Designing a minibinder against ribonuclease T1

An arginine on a strand stands apart at this site on ribonuclease T1 from Glomerellales, where the other residues all lie in loops. Every structure and outcome described here is computed, and none has been measured.

The target sequence is MHLGAAIIAALSLTGYAFPRQRPGYVRMLPRANDTEISCGQTEYTLTEVRSAADAACQHVEDGTTAGSSSYPHTYRNQEGFDFNGVEGPFVEFPMKTSGVYKGGKPGADRVIINEKCVLAGQITHTGANGNAFVGCEGTS

The helical, 74-residue binder starts as MTEKEKYEKLAKEFYKLYDKLADLVYEKGIDRLSKEEQELFAKLEYLYREQGDEKEIREYFKKLKELYEKMKKQ

Predicted starting complex, target first:
Amino acid sequence: MHLGAAIIAALSLTGYAFPRQRPGYVRMLPRANDTEISCGQTEYTLTEVRSAADAACQHVEDGTTAGSSSYPHTYRNQEGFDFNGVEGPFVEFPMKTSGVYKGGKPGADRVIINEKCVLAGQITHTGANGNAFVGCEGTS
Amino acid sequence: MTEKEKYEKLAKEFYKLYDKLADLVYEKGIDRLSKEEQELFAKLEYLYREQGDEKEIREYFKKLKELYEKMKKQ
Repeated sequence: MHLGAAIIAALSLTGYAFPRQRPGYVRMLPRANDTEISCGQTEYTLTEVRSAADAACQHVEDGTTAGSSSYPHTYRNQEGFDFNGVEGPFVEFPMKTSGVYKGGKPGADRVIINEKCVLAGQITHTGANGNAFVGCEGTS
Repeated sequence: MTEKEKYEKLAKEFYKLYDKLADLVYEKGIDRLSKEEQELFAKLEYLYREQGDEKEIREYFKKLKELYEKMKKQ
């Protein structure tokens, strides 16, 4: 009698009630350069990249966006980045040296994560035509 | 409801509807749009990505709805 209920409860706890990754945490792929990443003329520390990615992940998990903005939202990858083999679906979120994006004008630079909060890369309008993106340093 | 809260609700409705439209457009093919409609879609994407001001969001909301309804029927 206890075995059936315990097995179902244990599977429910392990399968469905497992703690999700802590809010604001993303899985990052190793990089060859750990110091800074350039998007056009703007350089980001890995801490700044991680902070933006963690905020995006927390919004995805909470089902929210920053302020009145559309961010984070789906990035459909029309530009065809391979993101070092990280699979979609992707979301984009603004990345700024002034701090984590809270709403307002997003600027040119984005961090990209997937729905499992894996960091896929960084992209920018800087150096691209119109509303398109090119990869920041290390993103292809 | 404050004017800020009213605008936040409106803006989020605009962005959600754009997402639905974009899903249809990329599923069915952007070549299904006339050149004029492609220009509208690019403007809607700009507002979505760059966060249009309230005047822009209100101005384009009807056009967004109309394009969405057209794409649903195709």

Would E50V, in the binder's second helix, likely compromise its hold on the target? The starting design has no reliable pose, so Glu50 has no known partners. Yes, the predicted hold weakens. The valine variant also lacks a dependable pose, leaving no contacts to explain the decline.

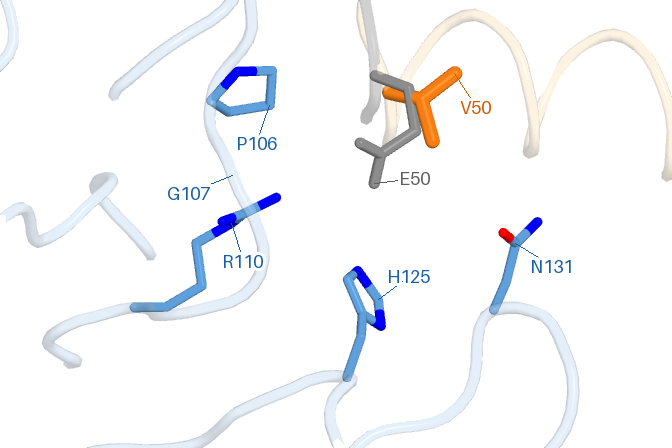
E50V is shown near target Pro106, Arg110 and His125, with the old side chain gray, the new one orange and target residues blue. Here and below, any dashes link polar atoms that lie close in one sampled model; a bond that most other predictions lack is treated as absent in the text.

Does K12N leave binding unchanged? Lys12 sits in the binder's first helix, its contacts uncertain. No, predicted binding goes down. The placement remains unresolved, though asparagine's poor suitability for helices may contribute.

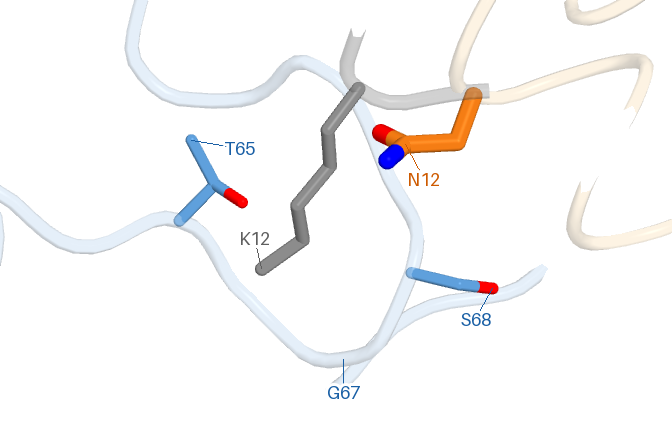
K12N is shown with target Thr65, Gly67 and Ser68.

Is the E50G variant, which removes the side chain of the still unplaced Glu50, worse at binding than the starting design? Yes, it is predicted to be worse, again without a trustworthy pose. Glycine and valine both favor helices less than glutamate and both lack its charge, so either difference could matter.

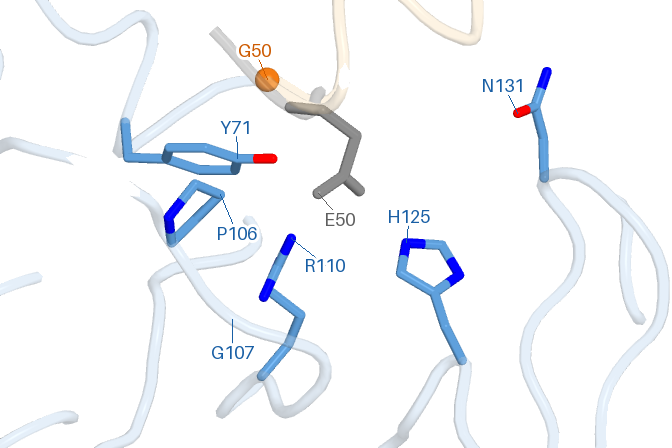
E50G is shown with target Tyr71, Pro106 and Arg110.

What does R49Y do to binding? It puts an aromatic ring in place of Arg49, a second-helix residue with no established contacts. It weakens predicted binding. No clear pose emerges to show why.

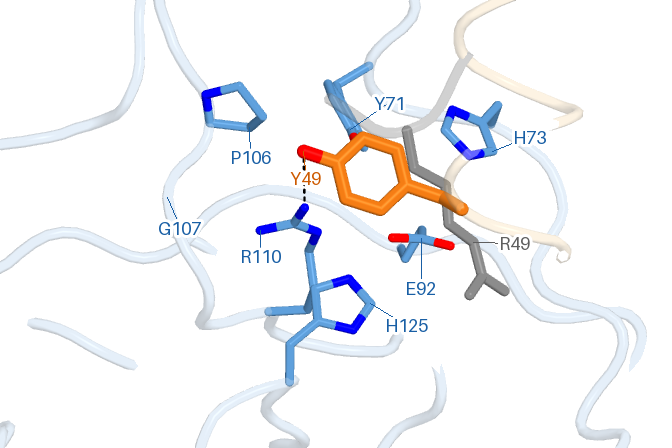
R49Y is shown with target Tyr71, His73, Glu92 and Arg110.

Does Y15N make a better, worse or equivalent binder? Tyr15 is in the first helix, with its partners undetermined. The prediction is a worse binder. The pose stays uncertain, so the loss of a broad packing surface is only a possible cause.

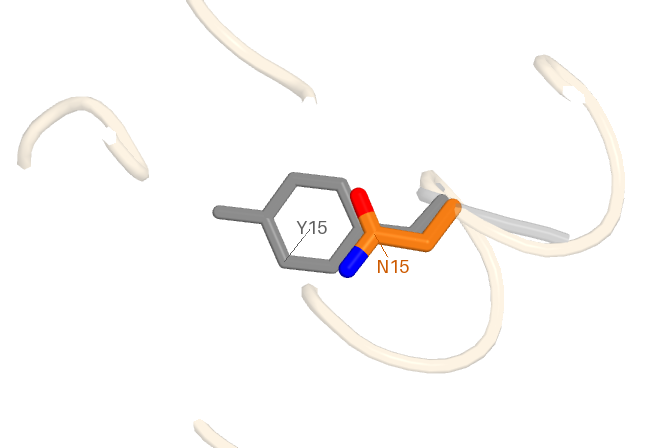
Y15N is shown with the old binder laid onto the new pose and no target residue close enough to draw.

What happens to binding in the Q51H variant? Gln51 lies in the loop after the binder's second helix and cannot yet be placed on the target. Binding likely goes down. Histidine brings no settled pose or explanation, and the starting design remains the best design so far.

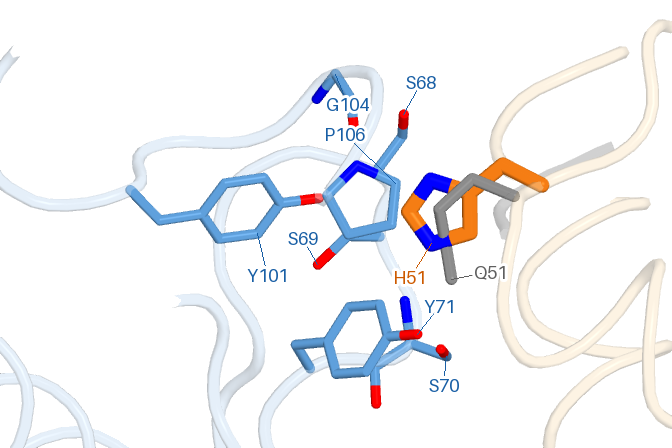
Q51H is shown with target Ser68, Ser69, Ser70 and Tyr101.

Would Y48M likely loosen the binder's hold? Tyr48, in the second helix, has no contacts that can be trusted. Unlikely; the predicted hold tightens greatly, and the replacement is carried forward. A credible pose appears, with Met48 packing against target Ser70 and His73 and making a backbone hydrogen bond to Ser70. A slimmer, nonpolar side chain probably fits where the tyrosine ring could not.

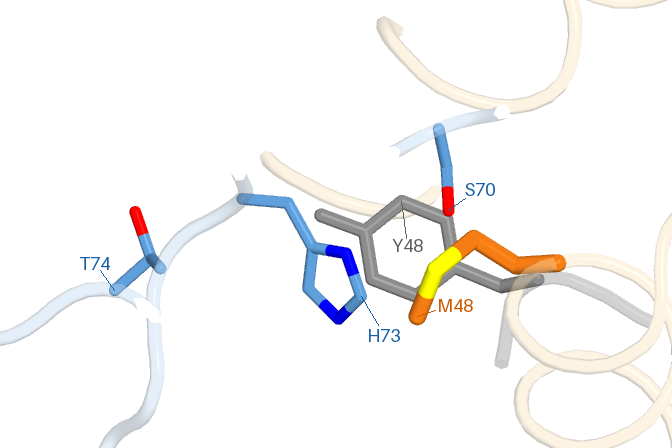
Y48M is shown with target Ser70, His73 and Thr74.

Does E45Q leave binding as it is? Glu45, in the binder's second helix, rests against target Asn131 and hydrogen-bonds to it. No, predicted binding falls. Gln45 bonds to both Asn131 and Gln78, but binder Tyr7 and Lys12 lose their packing against target Ser68. Removing the charge may shift the binder at a cost that new hydrogen bonds do not repay.

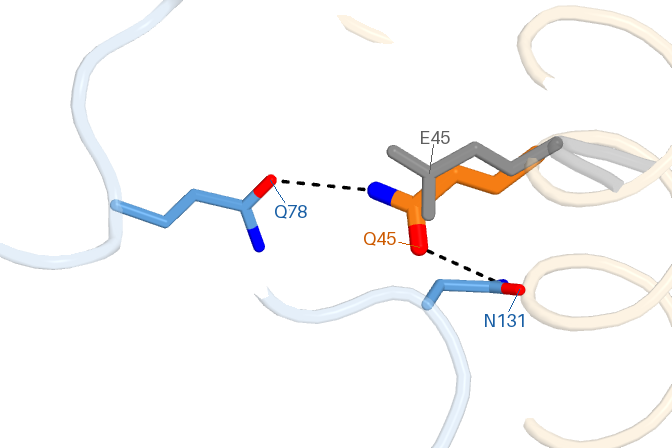
E45Q is shown with target Gln78 and Asn131.

Is the K4E variant worse at binding than the best design so far? Lys4, near the start of the first helix, has no lasting contact with the target. No, it is predicted to be better, and Glu4 joins Met48. Glu4 makes no lasting contact either, while binder Gln51 trades packing on target Ser68 for a hydrogen bond to the backbone of Gly104. The benefit seems indirect, perhaps because a negative charge steadies a helix's amino end.

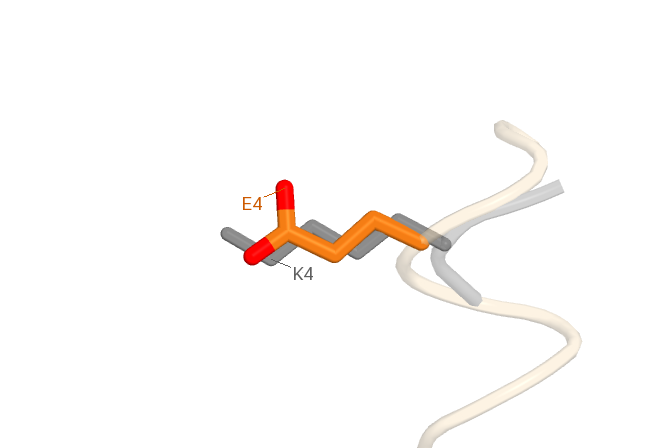
K4E is shown with no target residue close enough to draw.

What does A22T do to binding? Ala22, in the first helix, only grazes target Arg76. It sharply weakens predicted binding. Thr22 packs against Arg76, but binder Asp19 loses its backbone hydrogen bond to that arginine, and binder Arg49 loses its salt bridge with target Glu92. The branched side chain probably crowds a spot that suits something smaller.

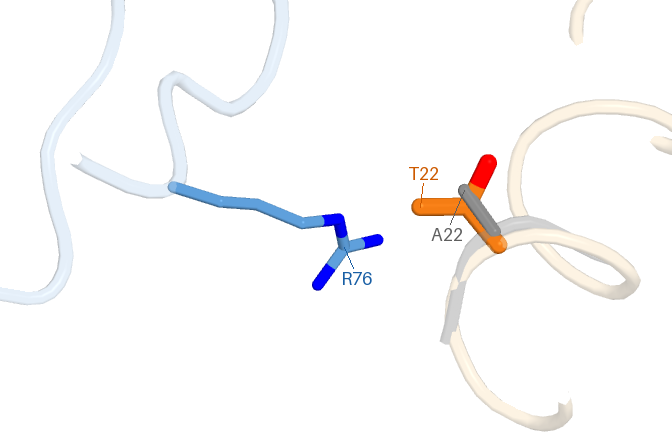
A22T is shown with target Arg76.

Does M48I give a better, worse or equivalent binder? Met48 lies against target Ser70 and His73, with a backbone hydrogen bond to Ser70. The prediction is a better binder, and Ile48 is kept alongside Glu4. It retains that bond and the His73 packing, though it no longer packs on Ser70. Binder Tyr15 gains a hydrogen bond to the backbone of target Ser68, and Asp19 gains one to target Thr74. Compact isoleucine may let the first helix seat better, outweighing the changes at binder Arg49, which loses contacts including the Glu92 salt bridge and nears the like-charged target Arg110.

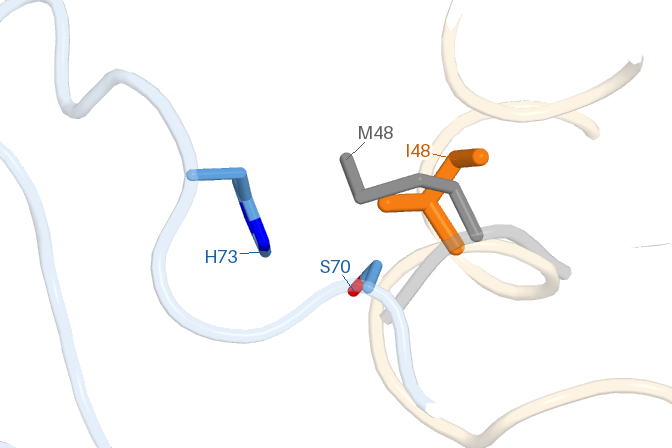
M48I is shown with target Ser70 and His73.

What happens to binding in the Y26E variant? Tyr26, in the first helix, packs against target Arg76 and Gln78. Binding likely drops steeply, and the pose is no longer reliable. Although glutamate could pair with arginine, this position seems to need the broad surface of a ring more than a charge.

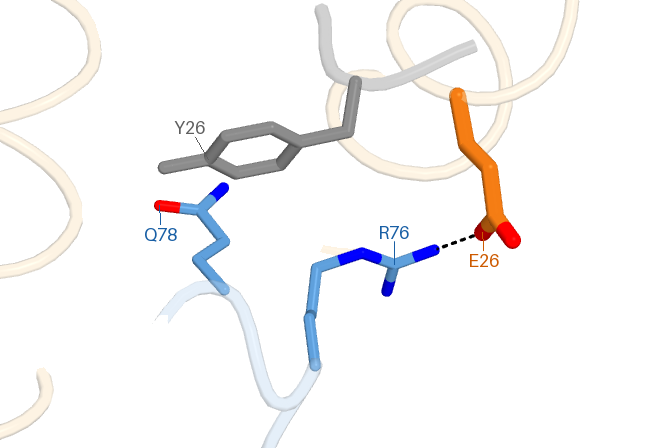
Y26E is shown with target Arg76 and Gln78.

Would D19A likely compromise the binder's hold? Asp19, in the first helix, hydrogen-bonds to target Thr74 and meets Arg76 through a salt bridge and a backbone hydrogen bond. Yes, the predicted hold becomes much weaker. Ala19 hardly reaches Arg76, and binder Glu45 lets go of target Asn131, although Arg49 regains its salt bridge. The carboxylate probably anchors the helix and helps position the rest of the interface.

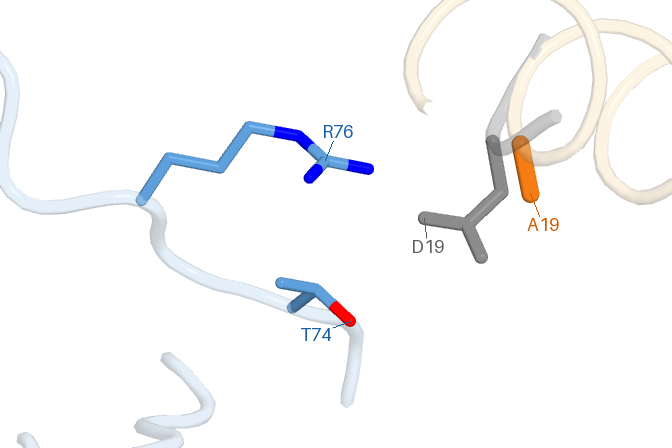
D19A is shown with target Thr74 and Arg76.

Does K73N leave binding unchanged? Lys73, at the end of the binder's third helix, has no persistent target contact. Yes, predicted binding is about the same, and the replacement is not kept. Asn73 likewise stays out of contact, which probably accounts for the tolerance.

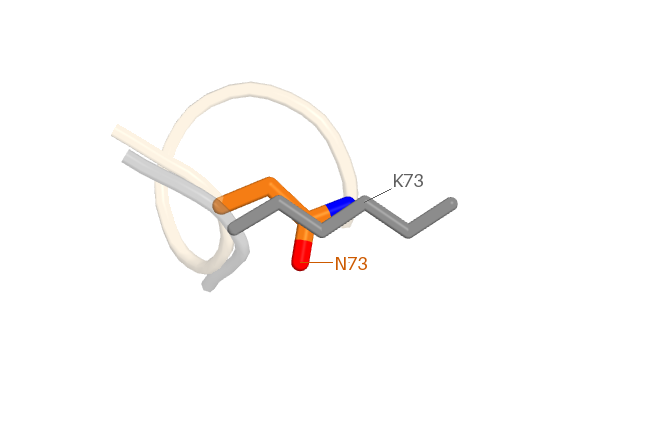
K73N is shown with no target residue near enough to draw.

Is the D31E variant worse at binding than the best design so far? Asp31 sits in a binder loop without a regular target partner. No, the two are predicted to be comparable, and Asp31 stays. Glu31 keeps the charge and finds no partner either, so its extra length presumably matters little.

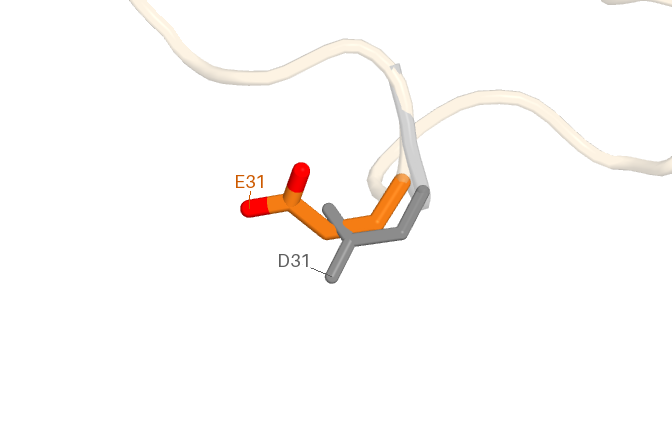
D31E is shown with no target residue within drawing range.

What does E45F do to binding? Binder Glu45 still packs against and hydrogen-bonds to target Asn131. The replacement greatly weakens predicted binding, and no convincing pose remains. A bulky ring with no hydrogen-bonding group probably suits this polar spot poorly.

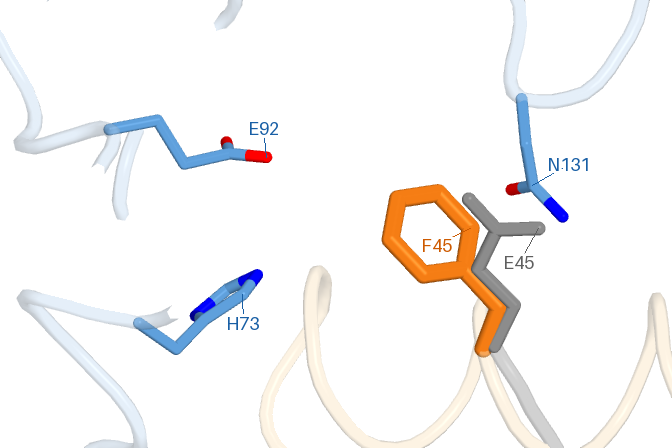
E45F is shown laid onto the earlier design's pose, with target His73, Glu92 and Asn131.

Does E45N, which swaps the same glutamate beside target Asn131 for a shorter amide, make a better, worse or equivalent binder? The prediction is a far worse binder. Asn45 keeps both the hydrogen bond and the packing, so those contacts do not explain the drop. Glutamine, phenylalanine and asparagine all lack the negative charge, which suggests that it matters, perhaps together with side-chain length.

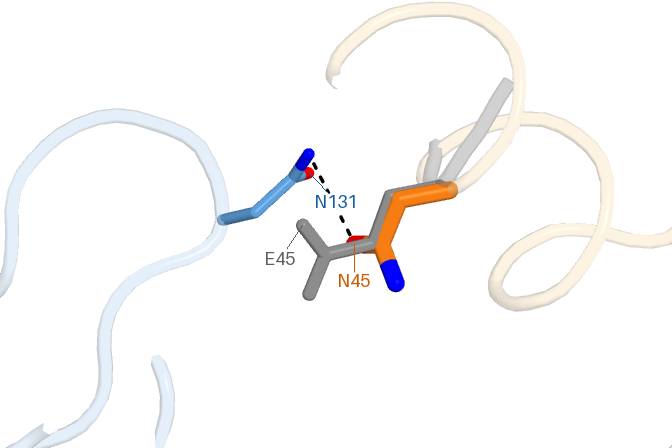
E45N is shown with target Asn131.

The best design overall is K4E/Y48I, with a confidently modelled interface and far better predicted binding than the start. Its sequence is MTEEEKYEKLAKEFYKLYDKLADLVYEKGIDRLSKEEQELFAKLEYLIREQGDEKEIREYFKKLKELYEKMKKQ

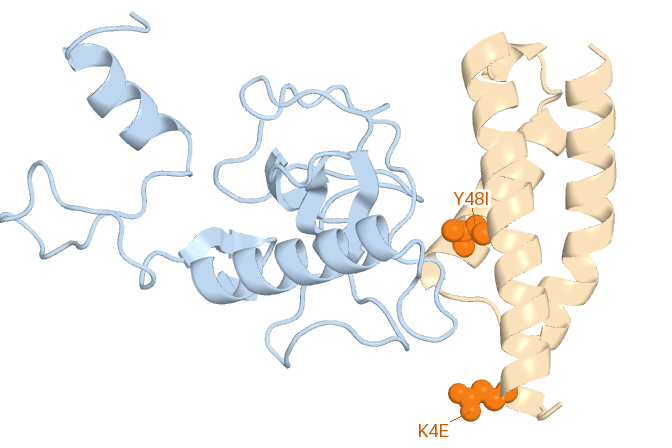
The final complex is shown with the target pale blue, the binder pale orange and the side chains that differ from the start as orange spheres.

What, then, does this target want from a binder? The predictions favor surrounding target Arg76 with an acidic Asp19, a small Ala22 and an aromatic Tyr26. Binder Asp23 adds another salt bridge there, though it was never varied. Against target His73, they favor a nonpolar, nonaromatic residue at binder position 48, with isoleucine ahead of methionine. Beside target Asn131, they favor glutamate at position 45.

In the final model, binder Tyr7, Glu8, Lys12, Tyr15 and Gln51 cover the target loop from Thr65 to Ser70, while Arg49 hydrogen-bonds to target Tyr71, His125, Gly130 and Asn131. The replacements at binder positions 12, 15, 49, 50 and 51 all fared worse, but before any reliable pose existed, so they say less about the chemistry needed. Away from the interface, Glu4 is favored, and positions 31 and 73 tolerate the replacements tried.

The predictions argue against removing the acid at 19 or 45, putting threonine at 22, trading the ring at 26 for an acid, or keeping tyrosine at 48.